# Editing a minibinder against an archaeal AbrB/MazE/SpoVT family protein

The target is an AbrB/MazE/SpoVT family DNA-binding domain-containing protein from Candidatus Bathyarchaeota archaeon.

Target sequence: MPIQREDVSYIVEMLEKFFKTTLDERGRIYVPKEIRKKLLIKSGDKIFIKVEGDHLILYTTRAIRKKLMQLV

Starting binder sequence: SAENLTLDEVEDIVYIAAIIAIEYHETGKLDAEKAGILEGALRVARRALENMEGMSEAQRRLLQQMYDKIAGSLEKYRRRQ

The predicted pose of the binder on its target:
Amino acid sequence: MPIQREDVSYIVEMLEKFFKTTLDERGRIYVPKEIRKKLLIKSGDKIFIKVEGDHLILYTTRAIRKKLMQLV
Amino acid sequence: SAENLTLDEVEDIVYIAAIIAIEYHETGKLDAEKAGILEGALRVARRALENMEGMSEAQRRLLQQMYDKIAGSLEKYRRRQ
Repeated sequence: MPIQREDVSYIVEMLEKFFKTTLDERGRIYVPKEIRKKLLIKSGDKIFIKVEGDHLILYTTRAIRKKLMQLV
Repeated sequence: SAENLTLDEVEDIVYIAAIIAIEYHETGKLDAEKAGILEGALRVARRALENMEGMSEAQRRLLQQMYDKIAGSLEKYRRRQ
């Protein structure tokens, strides 16, 4: 019996909040163009990667500067 | 130490300290080890602001602004100890 999209629309909407990428044989990950446009990331921009538990947190310098300047 | 650090290395240290300050703000938690990192980063940034050659006016202004915010976070931590 086929699963109708309307029956799982809440799941599909949640999944659409995630972007998928893969790790190549040299350990590089592709950052999708949509994300680069949204976050104003350009070639050569620095990304800081923090390992936290079992996951990675990626910080762009733009995000760091923005959040830091907003602190009270 | 700030001795023989390049500007790029100074900036990296300051960005790492900025992440720590942001996380402190978001979680309300900062341990002594991370507070020590903030202190060290501020010393490095202060020395660069005072002595480092080759820093553009825009770079200097940004470094000073980041310094001030990180210092404010450390002051907040110290008051709550």

All structures and binding changes described here are computed predictions, not laboratory measurements.

## A21S/M66W/K69I

With A21S/M66W/K69I, the binder is predicted to be looser than the starting design, which remains the working design. Originally, binder Ala21 grazes target Leu68 and Leu71, Met66 rests against Leu68, and Lys69 hydrogen-bonds to the target backbone at Met69 and Leu71. Isoleucine cannot supply those bonds, but the mutant has no reliable pose to confirm a cause.

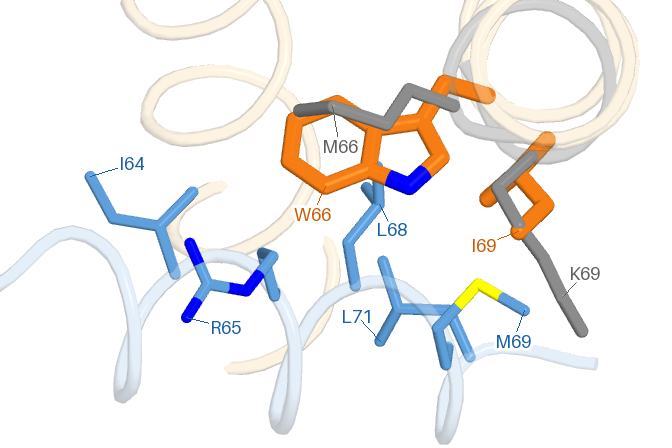
K69I and M66W near target Arg65, Leu68, Met69 and Leu71, with old side chains gray, new ones orange and target residues blue. These views use one predicted model apiece and draw its polar contacts as dashes; the text follows the consensus of the predictions, so the two can differ.

## D8E/E26D/I70N

D8E/E26D/I70N likely disfavors complex formation in the model. Binder Asp8 and Glu26 form salt bridges with target Lys46 and Lys67, while Ile70 contacts target Leu68. The acids keep their charge but change their reach, and position 70 turns polar. Any of these could matter, as the mutant's placement is uncertain.

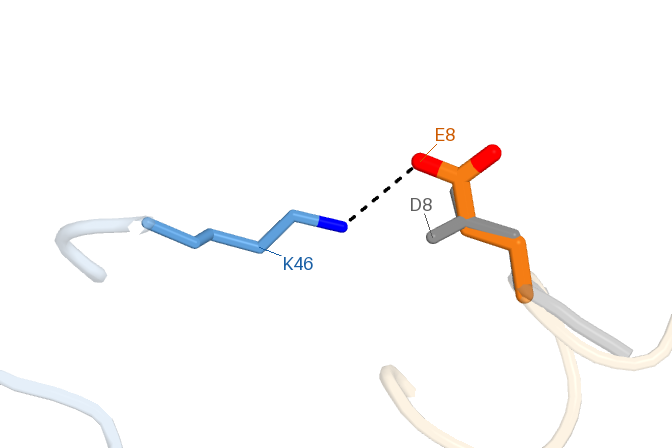
D8E beside target Lys46.

## E9Q/I19L/Q65E/R80A

There is reason to expect that E9Q/I19L/Q65E/R80A makes binding stronger, and it becomes the working design. Binder Leu19 keeps isoleucine's contacts with target Tyr59 and Ile64, Glu65 still touches target Met69, and positions 9 and 80 make no lasting contact.

Binder Glu23 loses both a hydrogen bond to target Tyr59 and its proximity to the like-charged target Glu52, while binder Asp12 leaves target Phe48. Reduced repulsion may help, but no single edit can be credited.

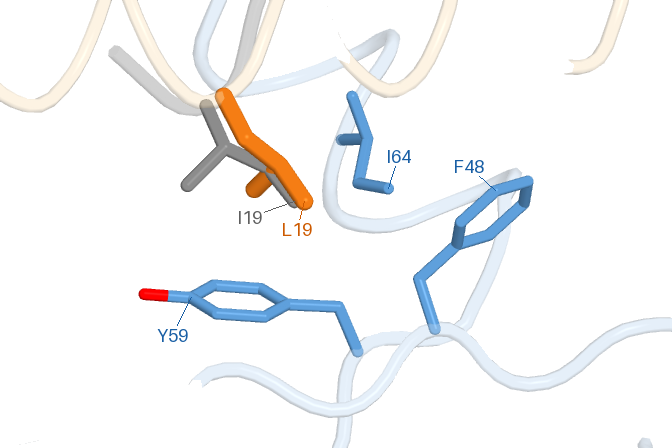
I19L among target Phe48, Tyr59 and Ile64.

## D8E/Y15W/E23R/L62F

D8E/Y15W/E23R/L62F probably impairs predicted binding severely, and no dependable pose emerges. E23R puts a positive charge where the binder paired with target Lys50, and D8E lengthens the partner of target Lys46. Larger rings also replace binder Tyr15 and Leu62, both neighbours of target Arg65. Repulsion and crowding are plausible causes.

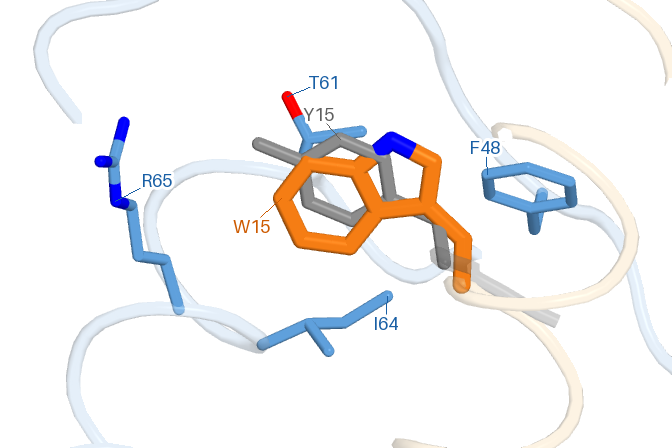
Y15W beside target Phe48, Thr61, Ile64 and Arg65.

## L62M/M66F

L62M/M66F is predicted to bind more loosely than the working design. Binder Met62 preserves the contact with target Arg65, and Phe66 reaches beyond Leu68 to Arg65 and Met69. However, binder Tyr15 loses its packing and hydrogen bond with Arg65, and Ile70 leaves Leu68. The new ring may gain its contacts at its neighbours' expense.

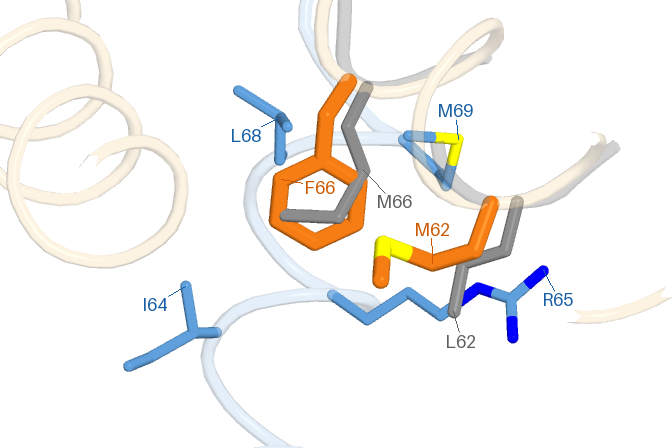
M66F and L62M near target Ile64, Arg65, Leu68 and Met69.

## A21N/E26N

A21N/E26N likely disfavors the modelled complex strongly. Binder position 26 loses the charge that paired with target Lys67, and a polar amide replaces Ala21 beside target Leu68 and Leu71. Both seem poor chemical matches, although the mutant cannot be placed with confidence.

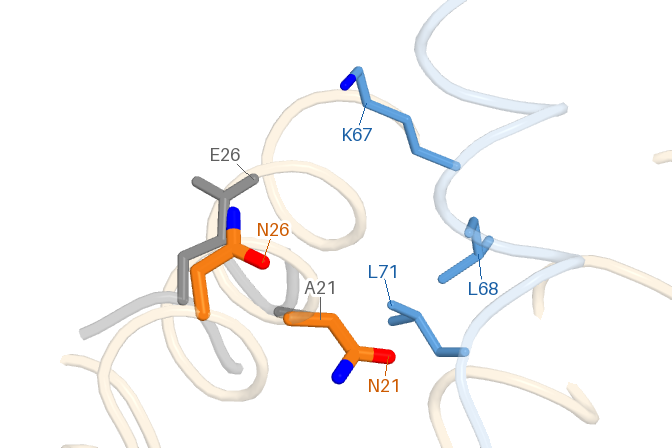
A21N and E26N near target Lys67, Leu68 and Leu71.

## A2V/Y15D/L19I/E65Q

A2V/Y15D/L19I/E65Q can be expected to make binding weaker. Binder Tyr15 lies against target Phe48, Thr61, Ile64 and Arg65, hydrogen-bonding to the last. Aspartate gains a salt bridge to Arg65 but retains only the packing with Phe48, so charge pairing may be a poor substitute for the ring.

Position 2 makes no stable contact, while the reversions at 19 and 65 come with the starting contacts of binder Asp12 and Glu23 restored. They may also undo an earlier gain.

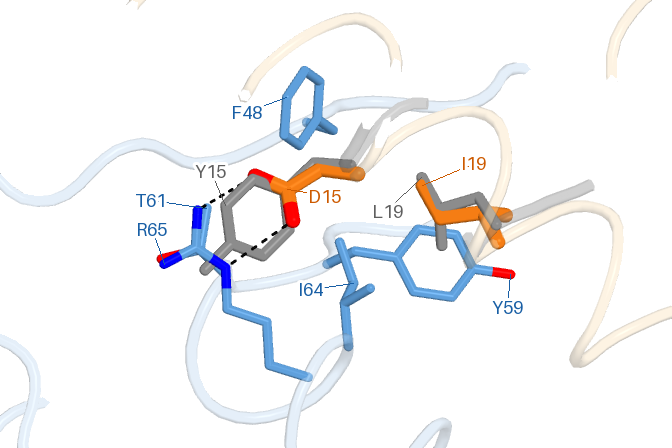
Y15D and L19I near target Phe48, Tyr59, Thr61, Ile64 and Arg65.

## Y15L/K69Q

Y15L/K69Q probably causes a large drop in predicted binding, and its pose is unresolved. Leucine lacks the ring and hydroxyl that binder Tyr15 presents to the target. Glutamine is shorter than Lys69 and uncharged, so it may hold the backbone of target Met69 and Leu71 less well.

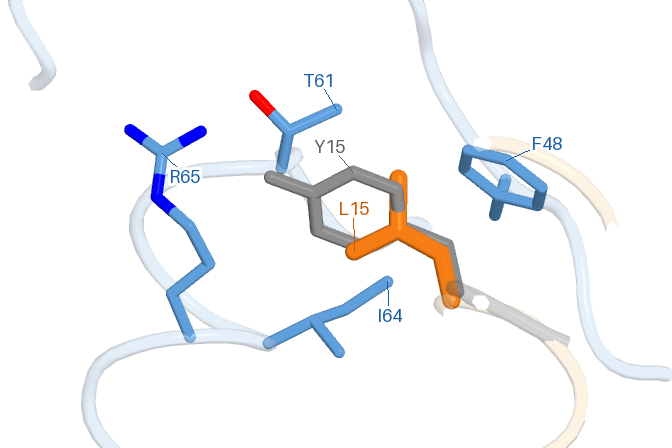
Y15L beside target Phe48, Thr61, Ile64 and Arg65.

## L5K/R43D/S56T

With L5K/R43D/S56T, the binder is predicted to be tighter, and these edits join the working design. Binder positions 5 and 56 lie in loops, and 43 in the second helix. None touches the target consistently before or after, so contacts do not explain the gain.

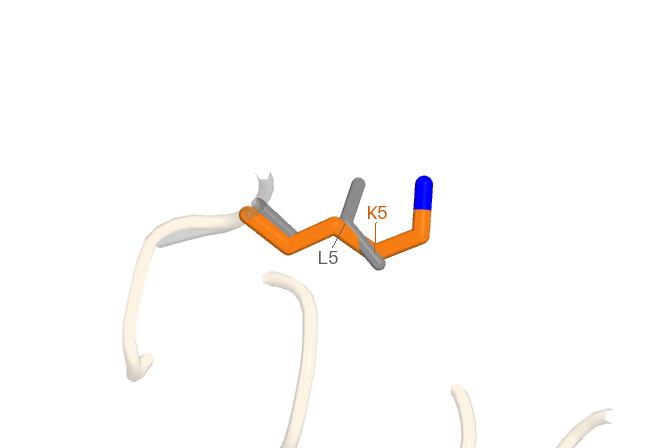
L5K, with no target residue near enough to draw.

## D12E/I22N/M66L

D12E/I22N/M66L is expected to disfavor complex formation strongly, and it yields no trustworthy pose. Binder Ile22 normally nestles against target Ile64, Lys67 and Leu68, a largely nonpolar surface ill suited to asparagine. The other edits could also disturb Asp12's salt bridge to target Lys46 and Met66's fit against Leu68.

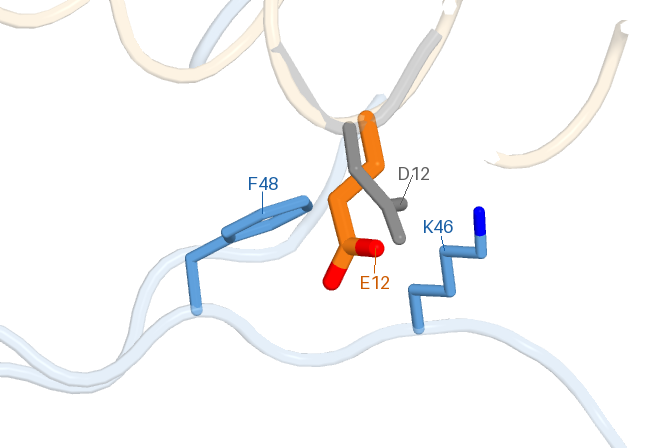
D12E near target Lys46 and Phe48, with the mutant laid onto the earlier design's pose.

## Y15N/M66Q/K69I

There is reason to expect that Y15N/M66Q/K69I makes binding much weaker. Binder Asn15 keeps target Phe48 and Ile64 but loses Thr61 and Arg65, and Gln66 brings a polar group to Leu68. Ile69 extends its packing to target Leu71 and Val72 while giving up lysine's backbone hydrogen bonds. The added nonpolar contact apparently cannot offset the combined losses.

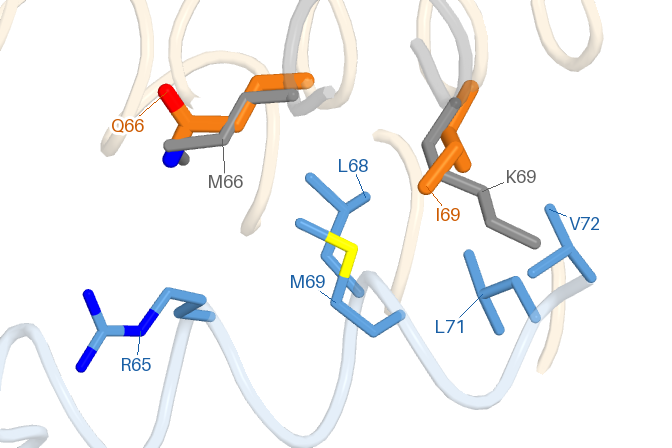
K69I and M66Q near target Arg65, Leu68, Met69, Leu71 and Val72.

## D8S/R47E

D8S/R47E probably improves predicted binding and is carried forward. Binder Ser8 replaces the salt bridge to target Lys46 with hydrogen bonding, including a backbone bond, and binder Glu11 now forms a salt bridge with that lysine. A small polar residue may leave room for this arrangement, although R47E, which has no persistent target contact, could also contribute.

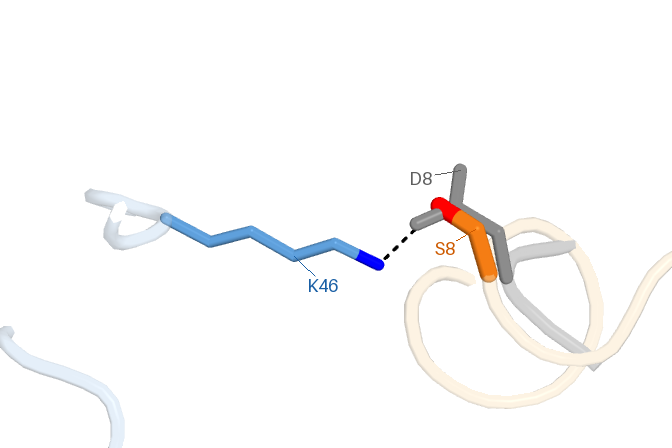
D8S beside target Lys46.

## A21N/K69E

A21N/K69E is predicted to bind far more loosely than the working design. Binder Asn21 presses a polar group against target Leu68. Glu69 also touches Leu68, but loses Met69 and the backbone hydrogen bonds. A carboxylate cannot donate to backbone carbonyls as lysine can, which may account for part of the decline.

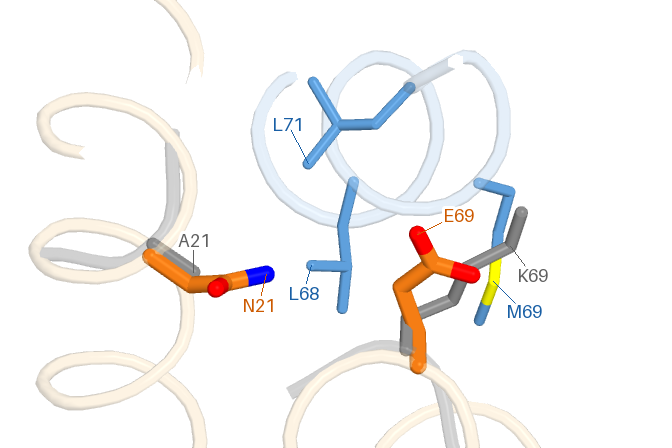
K69E and A21N near target Leu68, Met69 and Leu71.

## E3G/I13R/Y67K

E3G/I13R/Y67K likely favors complex formation in the model and enters the working design. None of these binder positions contacts the target steadily, before or after. Binder Met66 gains contact with target Arg65, while Ser8's backbone bond and Glu11's salt bridge to target Lys46 disappear. This mixed exchange does not clearly explain the improvement.

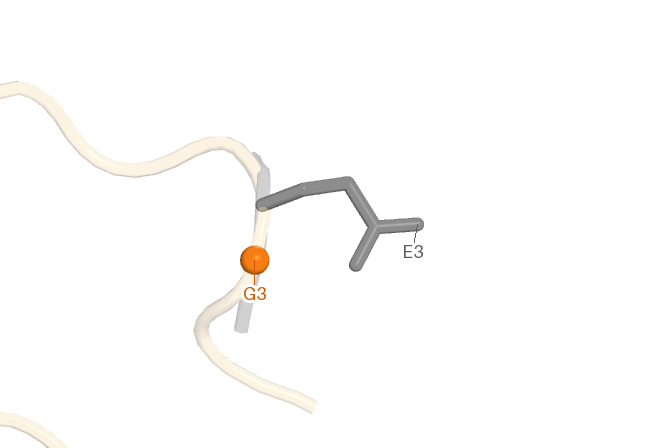
E3G, with no target residue near enough to draw.

## Y15W/L19V/M66D

Y15W/L19V/M66D can be expected to weaken binding greatly. Binder Trp15 covers the same target residues as tyrosine but lacks the hydrogen bond to Arg65. The shorter Val19 misses target Phe48, which Leu19 reaches in the working design. Asp66 forms a salt bridge with Arg65 yet sets a charge against nonpolar Leu68. Again, a new ion pair seems not to repay what is lost.

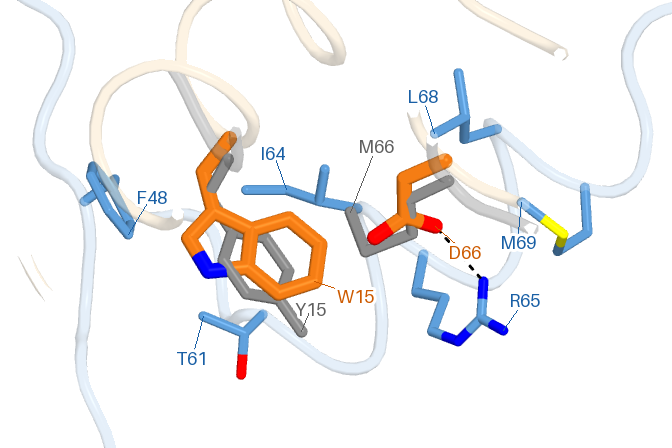
Y15W and M66D near target Phe48, Thr61, Ile64, Arg65, Leu68 and Met69.

## S8Y/Y15Q/A18F

S8Y/Y15Q/A18F probably impairs predicted binding severely, leaving no credible pose. Bulky rings replace binder Ser8, which hydrogen-bonds to target Lys46, and Ala18, which sits against target Leu68, while position 15 loses its ring. Crowding and lost packing may both contribute.

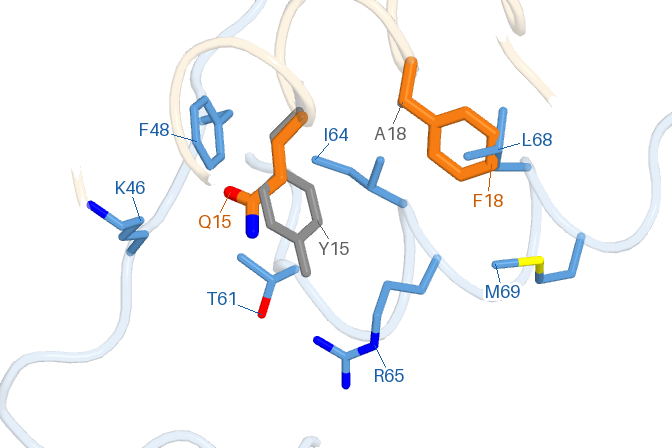
Y15Q and A18F near target Phe48, Thr61, Ile64, Arg65 and Leu68, with the mutant laid onto the earlier design's pose.

## The final design and the target's preferences

The best design combines E9Q/I19L/Q65E/R80A, L5K/R43D/S56T, D8S/R47E and E3G/I13R/Y67K. It is predicted to bind far better than the starting design, with a confidently modelled interface.

Final binder sequence: SAGNKTLSQVEDRVYIAALIAIEYHETGKLDAEKAGILEGALDVAREALENMEGMTEAQRRLLQEMKDKIAGSLEKYRRAQ

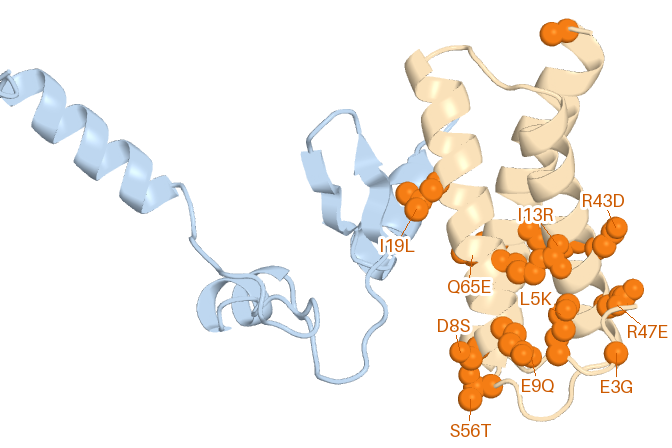
The final complex, with the target pale blue, the binder pale orange and side chains that differ from the start as orange spheres.

The predictions favor a nonpolar core presented by the binder's first and third helices. Binder Tyr15, Ile16 and Leu19 cover target Phe48, with Leu19 also reaching Tyr59 and Ile64. Ala18, Ile22, Met66 and Ile70 surround target Leu68, and Leu62 adjoins Arg65. Tyrosine appears to suit position 15 because it joins broad packing with a hydrogen bond to Arg65.

Around this core, the models favor acids at binder positions 12, 23 and 26, facing target Lys46, Lys50 and Lys67. They also favor a small polar residue at 8 and lysine at 69 to engage the target backbone.

Because edits come in groups, individual preferences remain inferences. Even so, the predictions argue against replacing Tyr15 or Lys69, removing the charge that faces Lys50 or Lys67, and placing polar or bulky aromatic side chains at the nonpolar positions around Leu68. The favored mutants leave the core nearly intact and mostly change residues outside the interface.